# Mutating a minibinder against a putative pterin-4-alpha-carbinolamine dehydratase

The target is a putative bacterial pterin-4-alpha-carbinolamine dehydratase.

Target sequence: MADKGLATDTEIQAALAELPGWKRQNNSLQKTFDLKGFKAAMAFAGTVGELADRADHHPDILIQFHKVTITTSSHDKGGITDRDFRLARQIEAAAKDQMA

Starting binder sequence: MSEEERRFREKAKGLSAEEARKLIAELLIEIDGIIVKLKDEETRRVLEEAEDRIWRQFIEAIEEKLPKEYLVEAAVQLKALLEVVKEKLEKQ

In silico complex, binder last:
Amino acid sequence: MADKGLATDTEIQAALAELPGWKRQNNSLQKTFDLKGFKAAMAFAGTVGELADRADHHPDILIQFHKVTITTSSHDKGGITDRDFRLARQIEAAAKDQMA
Amino acid sequence: MSEEERRFREKAKGLSAEEARKLIAELLIEIDGIIVKLKDEETRRVLEEAEDRIWRQFIEAIEEKLPKEYLVEAAVQLKALLEVVKEKLEKQ
Repeated sequence: MADKGLATDTEIQAALAELPGWKRQNNSLQKTFDLKGFKAAMAFAGTVGELADRADHHPDILIQFHKVTITTSSHDKGGITDRDFRLARQIEAAAKDQMA
Repeated sequence: MSEEERRFREKAKGLSAEEARKLIAELLIEIDGIIVKLKDEETRRVLEEAEDRIWRQFIEAIEEKLPKEYLVEAAVQLKALLEVVKEKLEKQ
């Protein structure tokens, strides 16, 4: 049953407190990253794609010039799960490397 | 208990609950950023399970409004896990 795999409101609130700039939107976690131009945005999106493949968990990736918006949810469960939290953390770690 | 673990625990004990939660958040991000780089799938799975258990203890502490010492313990356990994942990455 999908309900056993869904994160509770407490888990989501705790995760969002841990993930600067992420917000809950429509049963998903979302953040927009602002990169130093289009080439940096494309490179970051590529990195996110590689992380998603390794995790076997794929977010929506929207590239708008120098901005990349990542939206992650667990469609098979109908909401947010631990997999979304872990993917978001992996993306944050990668962002630190590229934006530092 | 190692000297490094004792120093980290003493540092964590000096934090407010809010500061301890932020430390926990930083540790989780760093750990997951390293785990994803490990080549061995079984090793990743085992380390993710260890991380999940600590995170569940952290969530329980929040839900049950347990003393700050429970956050300190979670942070210490995550710091120890971080050192394990760093070692795994270095040796692969």

Every structure and binding outcome described here is predicted by computation, not measured.

## Trial 1

What happens when Trp55Tyr puts a smaller aromatic ring on the binder's third helix?

Result: Predicted binding is weaker than for the starting design, which remains the reference. Tryptophan rests against target Glu11 and Phe85, whereas tyrosine only grazes these and nearby residues. The broader ring probably covers this patch better.

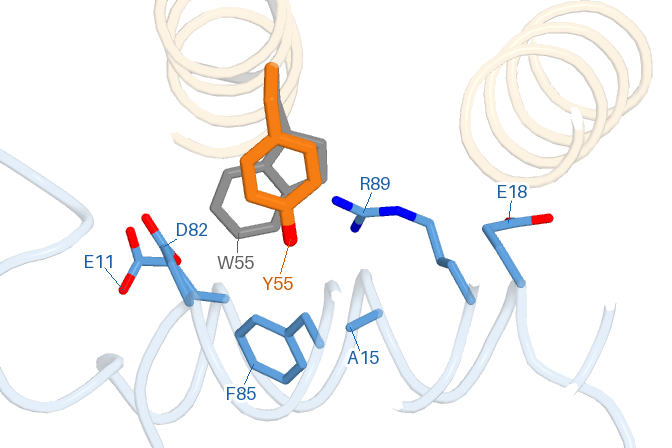
Trp55Tyr, with the old side chain gray, the new one orange, and target residues, including Glu11 and Phe85, blue. Here and below, any dashes link polar atoms that lie close in one sampled model; a bond that most other predictions lack is treated as absent in the text.

## Trial 2

How does Leu38Phe, in the binder loop between helices 2 and 3, fare?

Result: Predicted affinity is about the same, and the reference stays. Either residue forms a backbone hydrogen bond with target Arg54, which may explain why the side chain matters little.

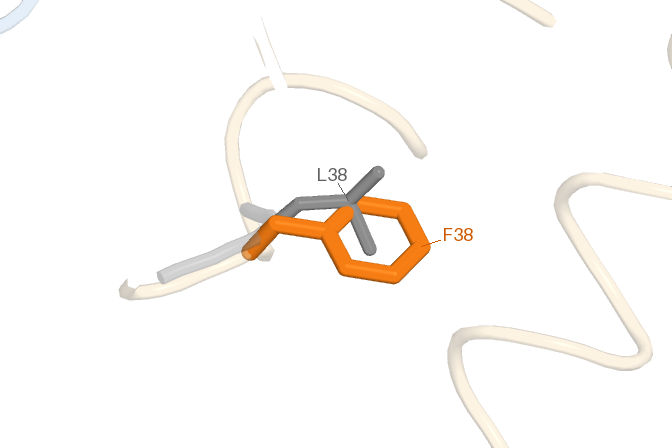
Leu38Phe, with no target residue near enough to draw.

## Trial 3

What does a positive charge do on binder helix 3, in Trp55Arg?

Result: The calculation strongly disfavors it. The binder can no longer be placed reliably on the target. Together with the tyrosine result, this suggests that the surface at target Glu11 and Phe85 prefers tryptophan's large, flat ring.

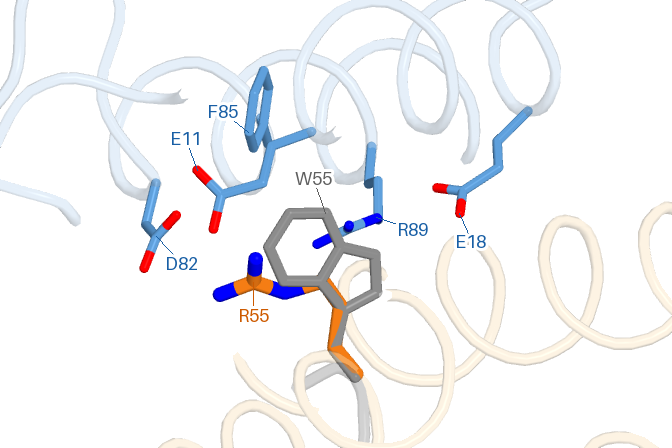
Trp55Arg overlaid on the reference pose, near target Glu11, Phe85 and Arg89.

## Trial 4

What comes of adding bulk farther along binder helix 3 with Ile62Trp?

Result: The predicted effect is neutral, so isoleucine stays. Tryptophan turns a glancing contact with target Ala14 into a closer one, but binder Ile59 loses its packing against target Glu11. The changes may cancel.

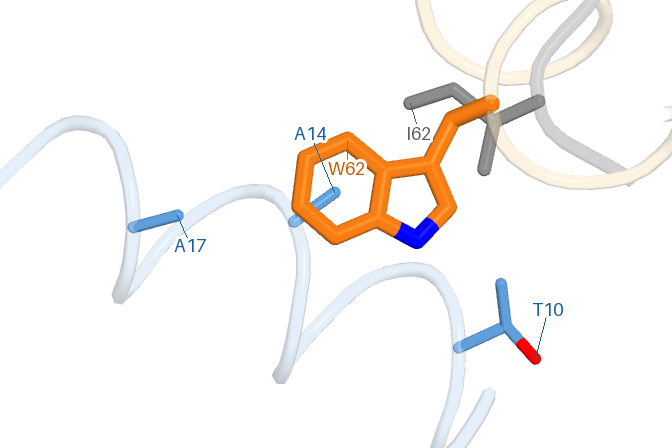
Ile62Trp beside target Thr10, Ala14 and Ala17.

## Trial 5

How does trimming a side chain on binder helix 2, with Val36Ala, affect the design?

Result: Predicted affinity is higher, and this becomes the reference. Alanine gives up valine's packing against target Leu51 and Arg54 but keeps the Gln90 contact and the backbone hydrogen bond to Arg54. Binder Arg44 now lies against that arginine, so the smaller residue may let the surfaces settle more comfortably.

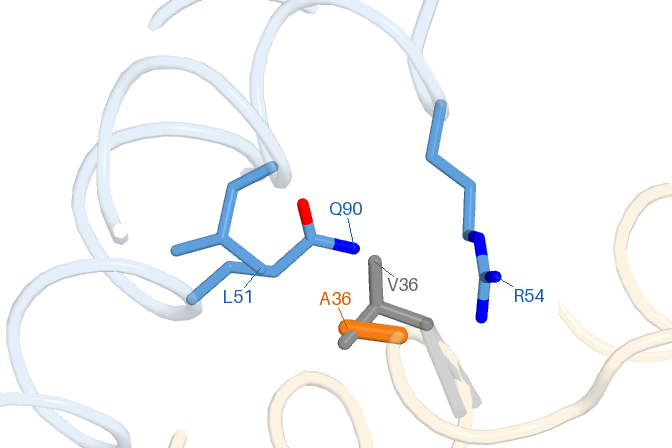
Val36Ala among target Leu51, Arg54 and Gln90.

## Trial 6

What follows when Ala25Lys adds a long, charged side chain to binder helix 2?

Result: Predicted binding is much weaker, and the mutation is dropped. Alanine sits against target Glu18, while the lysine variant has no dependable placement. Although lysine could in principle pair with glutamate, there may be too little room.

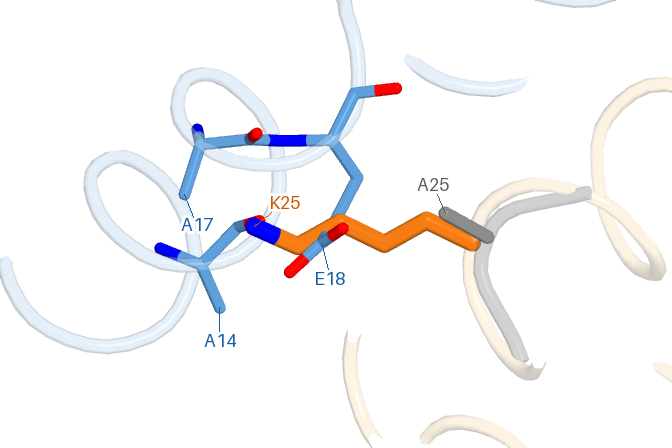
Ala25Lys superimposed on the reference pose, near target Ala14, Ala17 and Glu18.

## Trial 7

How does binder helix 2 respond to an aromatic ring, with Ile29Tyr?

Result: The predicted effect is strongly negative. Isoleucine nestles against target Arg89, Glu92 and Ala93, but tyrosine retains only Glu92. Binder Asp32 and Glu51 also lose their salt bridges to target Arg86, suggesting that a poor fit disturbs the neighboring interface.

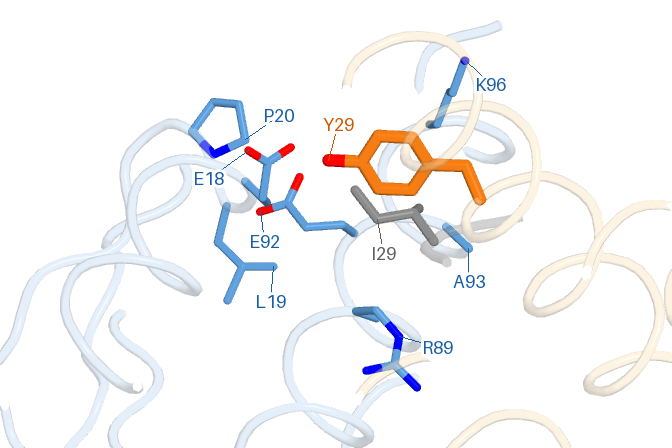
Ile29Tyr with target residues including Arg89, Glu92 and Ala93.

## Trial 8

What is the effect of removing a charge from binder helix 3 through Arg44Tyr?

Result: Predicted binding is essentially unchanged, and the reference stands. Tyrosine keeps contact with target Arg54 without placing a like charge beside it. Elsewhere, gains and losses seem to balance: binder Glu41 and Glu51 form salt bridges to target Arg54 and Arg89, respectively, while binder Asp32 loses its bridge to target Arg86.

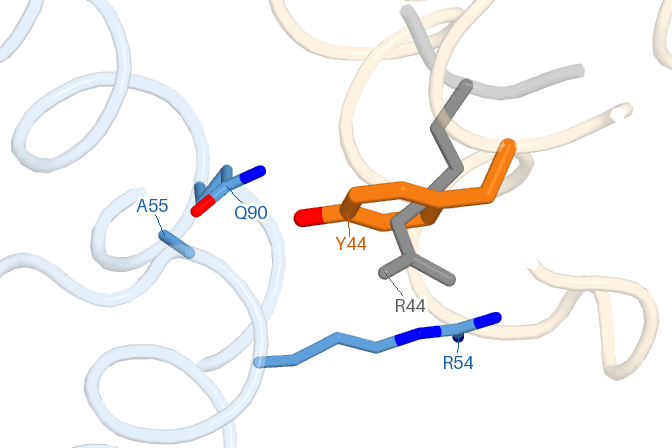
Arg44Tyr near target Arg54, Ala55 and Gln90.

## Trial 9

What does the charge reversal Glu63Lys do on binder helix 3?

Result: It is favored by the calculation and joins Val36Ala in the reference. Lysine preserves the contact with target Thr10 and adds a salt bridge to Glu11, a plausible source of the gain. Among other shifts, binder Arg21 pairs with target Glu18, while binder Leu28 loses its packing against target Arg89.

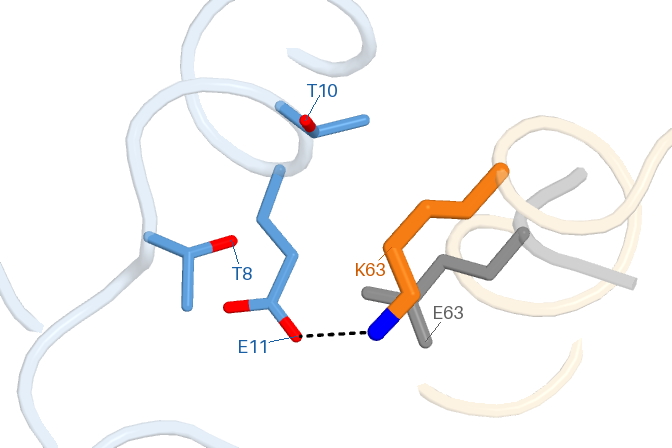
Glu63Lys beside target Thr8, Thr10 and Glu11.

## Trial 10

How does Asp32Ser, which puts a small, neutral residue on binder helix 2, compare?

Result: Predicted binding is stronger, and the reference takes on this mutation too. Aspartate forms salt bridges with target Arg86 and Arg89. Serine instead hydrogen-bonds to Arg89 and fits against it and Gln90, while binder Trp55 gains a hydrogen bond to target Asp82. A compact polar fit may matter more here than charge pairing.

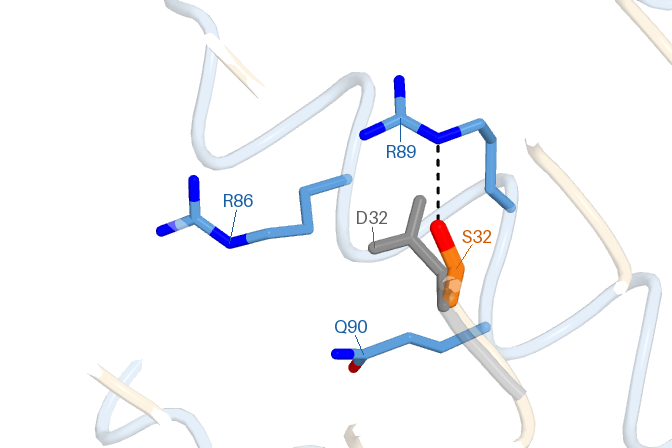
Asp32Ser among target Arg86, Arg89 and Gln90.

## Trial 11

What happens when Lys22Arg swaps basic residues on binder helix 2?

Result: Predicted affinity hardly moves, so lysine stays. Both side chains merely brush target Glu18, consistent with a peripheral position.

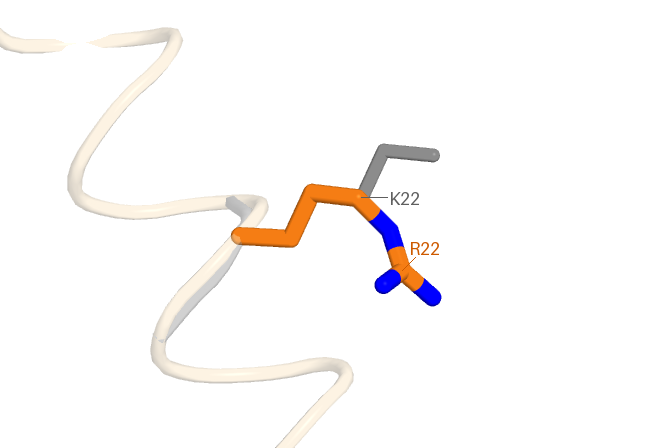
Lys22Arg, with no target residue within drawing range.

## Trial 12

What does Arg56Pro do within binder helix 3?

Result: Predicted affinity is lower. Arginine's salt bridge to target Asp82 disappears, and proline only skims target Met1. Binder Glu48 also loses its bridge to target Arg86, though binder Glu51 gains one. Proline lacks a backbone amide hydrogen and may additionally distort the helix.

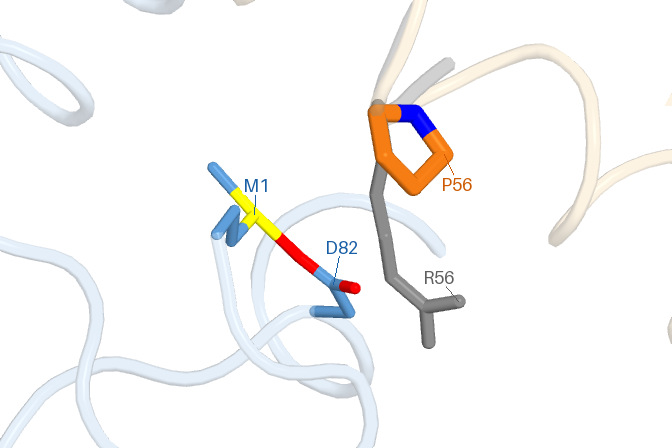
Arg56Pro near target Met1 and Asp82.

## Trial 13

How does the shorter side chain of Ile62Val fare on binder helix 3?

Result: The calculation shows no clear preference, and the reference is kept. Both residues lie against target Ala14, although the variant loses the hydrogen bond between binder Trp55 and target Asp82. With tryptophan also tolerated earlier, size seems unimportant here.

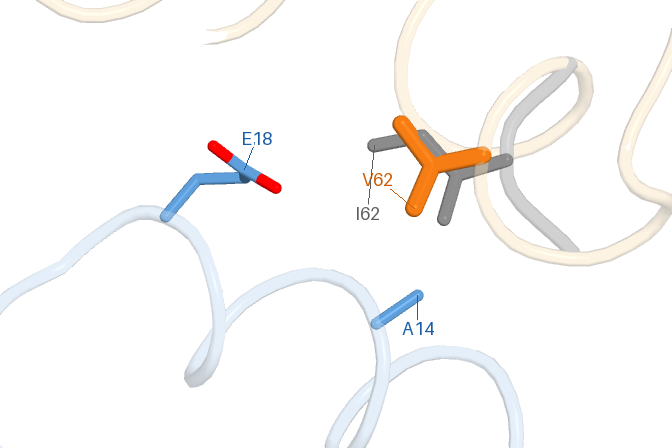
Ile62Val beside target Ala14 and Glu18.

## Trial 14

What comes of reversing a charge on binder helix 3 with Glu51Arg?

Result: Predicted affinity is far lower. Glutamate forms a salt bridge with target Arg89, whereas the variant yields no trustworthy binding arrangement. Repulsion from target Arg86 and Arg89 is a likely contributor.

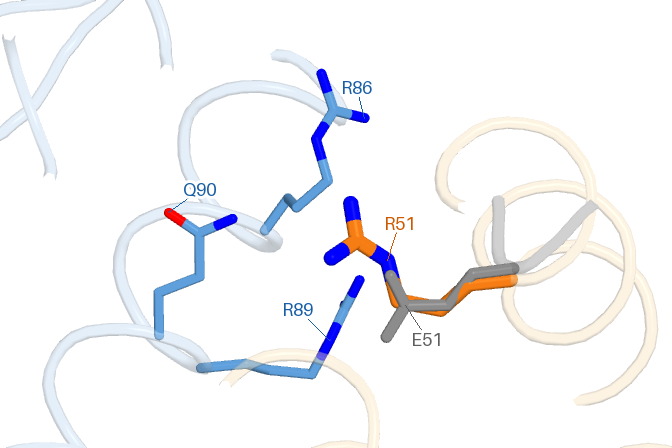
Glu51Arg overlaid on the reference pose, near target Arg86, Arg89 and Gln90.

## Trial 15

What about an uncharged ring at the same binder position, Glu51Tyr?

Result: It is heavily disfavored by the calculation. Tyrosine leans on target Arg86 and Arg89 and hydrogen-bonds to the latter, but the salt bridge is gone, as is binder Ser32's hydrogen bond to that arginine. Both replacements point to a need for negative charge.

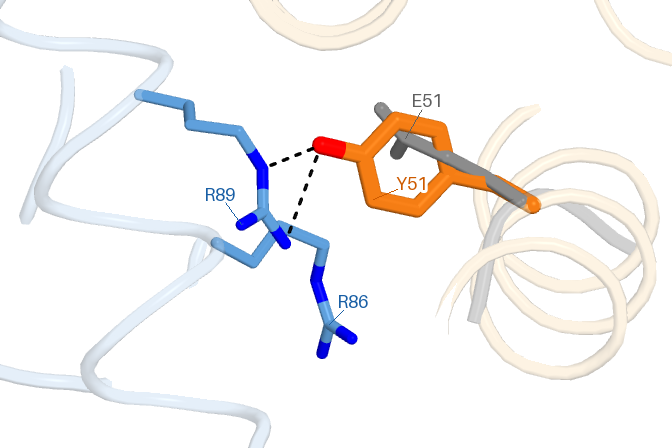
Glu51Tyr beside target Arg86 and Arg89.

## Trial 16

How does Ile29Lys, bringing a charge to binder helix 2, turn out?

Result: Predicted binding is far weaker. Isoleucine's fit against target Arg89, Glu92 and Ala93 gives way to an uncertain placement of the binder. Despite the nearby glutamate, this spot appears to prefer a nonpolar side chain.

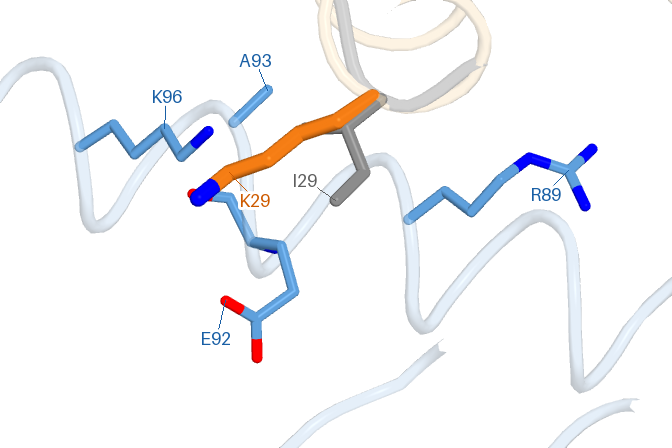
Ile29Lys superimposed on the reference pose, near target Arg89, Glu92, Ala93 and Lys96.

## Trial 17

What if that binder residue shrinks but stays nonpolar, with Ile29Ala?

Result: The predicted effect is large and negative, so isoleucine stays. Alanine scarcely reaches target Ala93 and loses the contacts with Arg89 and Glu92. Taken with tyrosine and lysine, this suggests that size and shape matter alongside hydrophobicity.

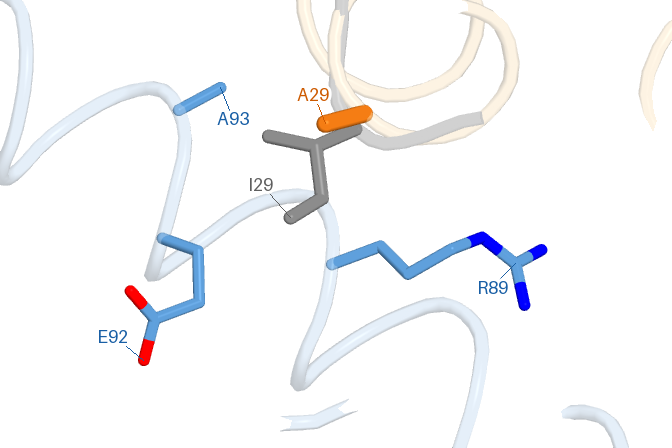
Ile29Ala facing target Arg89, Glu92 and Ala93.

## The final design

The best design carries Val36Ala, Glu63Lys and Asp32Ser. Its predicted binding is much stronger than at the start, and its interface is modelled with confidence.

Final binder sequence: MSEEERRFREKAKGLSAEEARKLIAELLIEISGIIAKLKDEETRRVLEEAEDRIWRQFIEAIKEKLPKEYLVEAAVQLKALLEVVKEKLEKQ

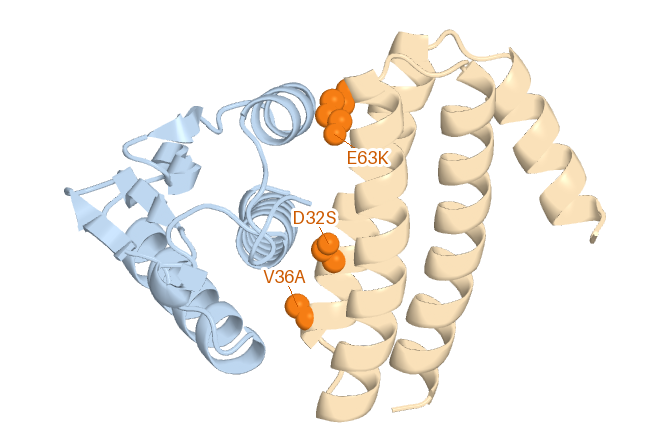
The final complex, with the target pale blue, the binder pale orange and the mutated side chains as orange spheres.

## What this target wants from a binder

The predictions favor closely fitting hydrophobic anchors: binder Ile29 against target Arg89, Glu92 and Ala93, and binder Trp55 against target Ala15 and Phe85. Around Ile29, they prefer small side chains, with alanine at binder positions 25 and 36 and serine at 32.

On helix 3, they favor matched charges: binder Glu51 opposite target Arg89, binder Lys63 opposite target Glu11, and perhaps binder Arg56 opposite target Asp82, although its only replacement is helix-breaking proline. Binder positions 22, 38, 44 and 62 tolerate the mutations tried.

The predictions argue against lysine at binder position 25, proline at 56, loss of the negative charge at 51, and every tested replacement of Ile29 or Trp55.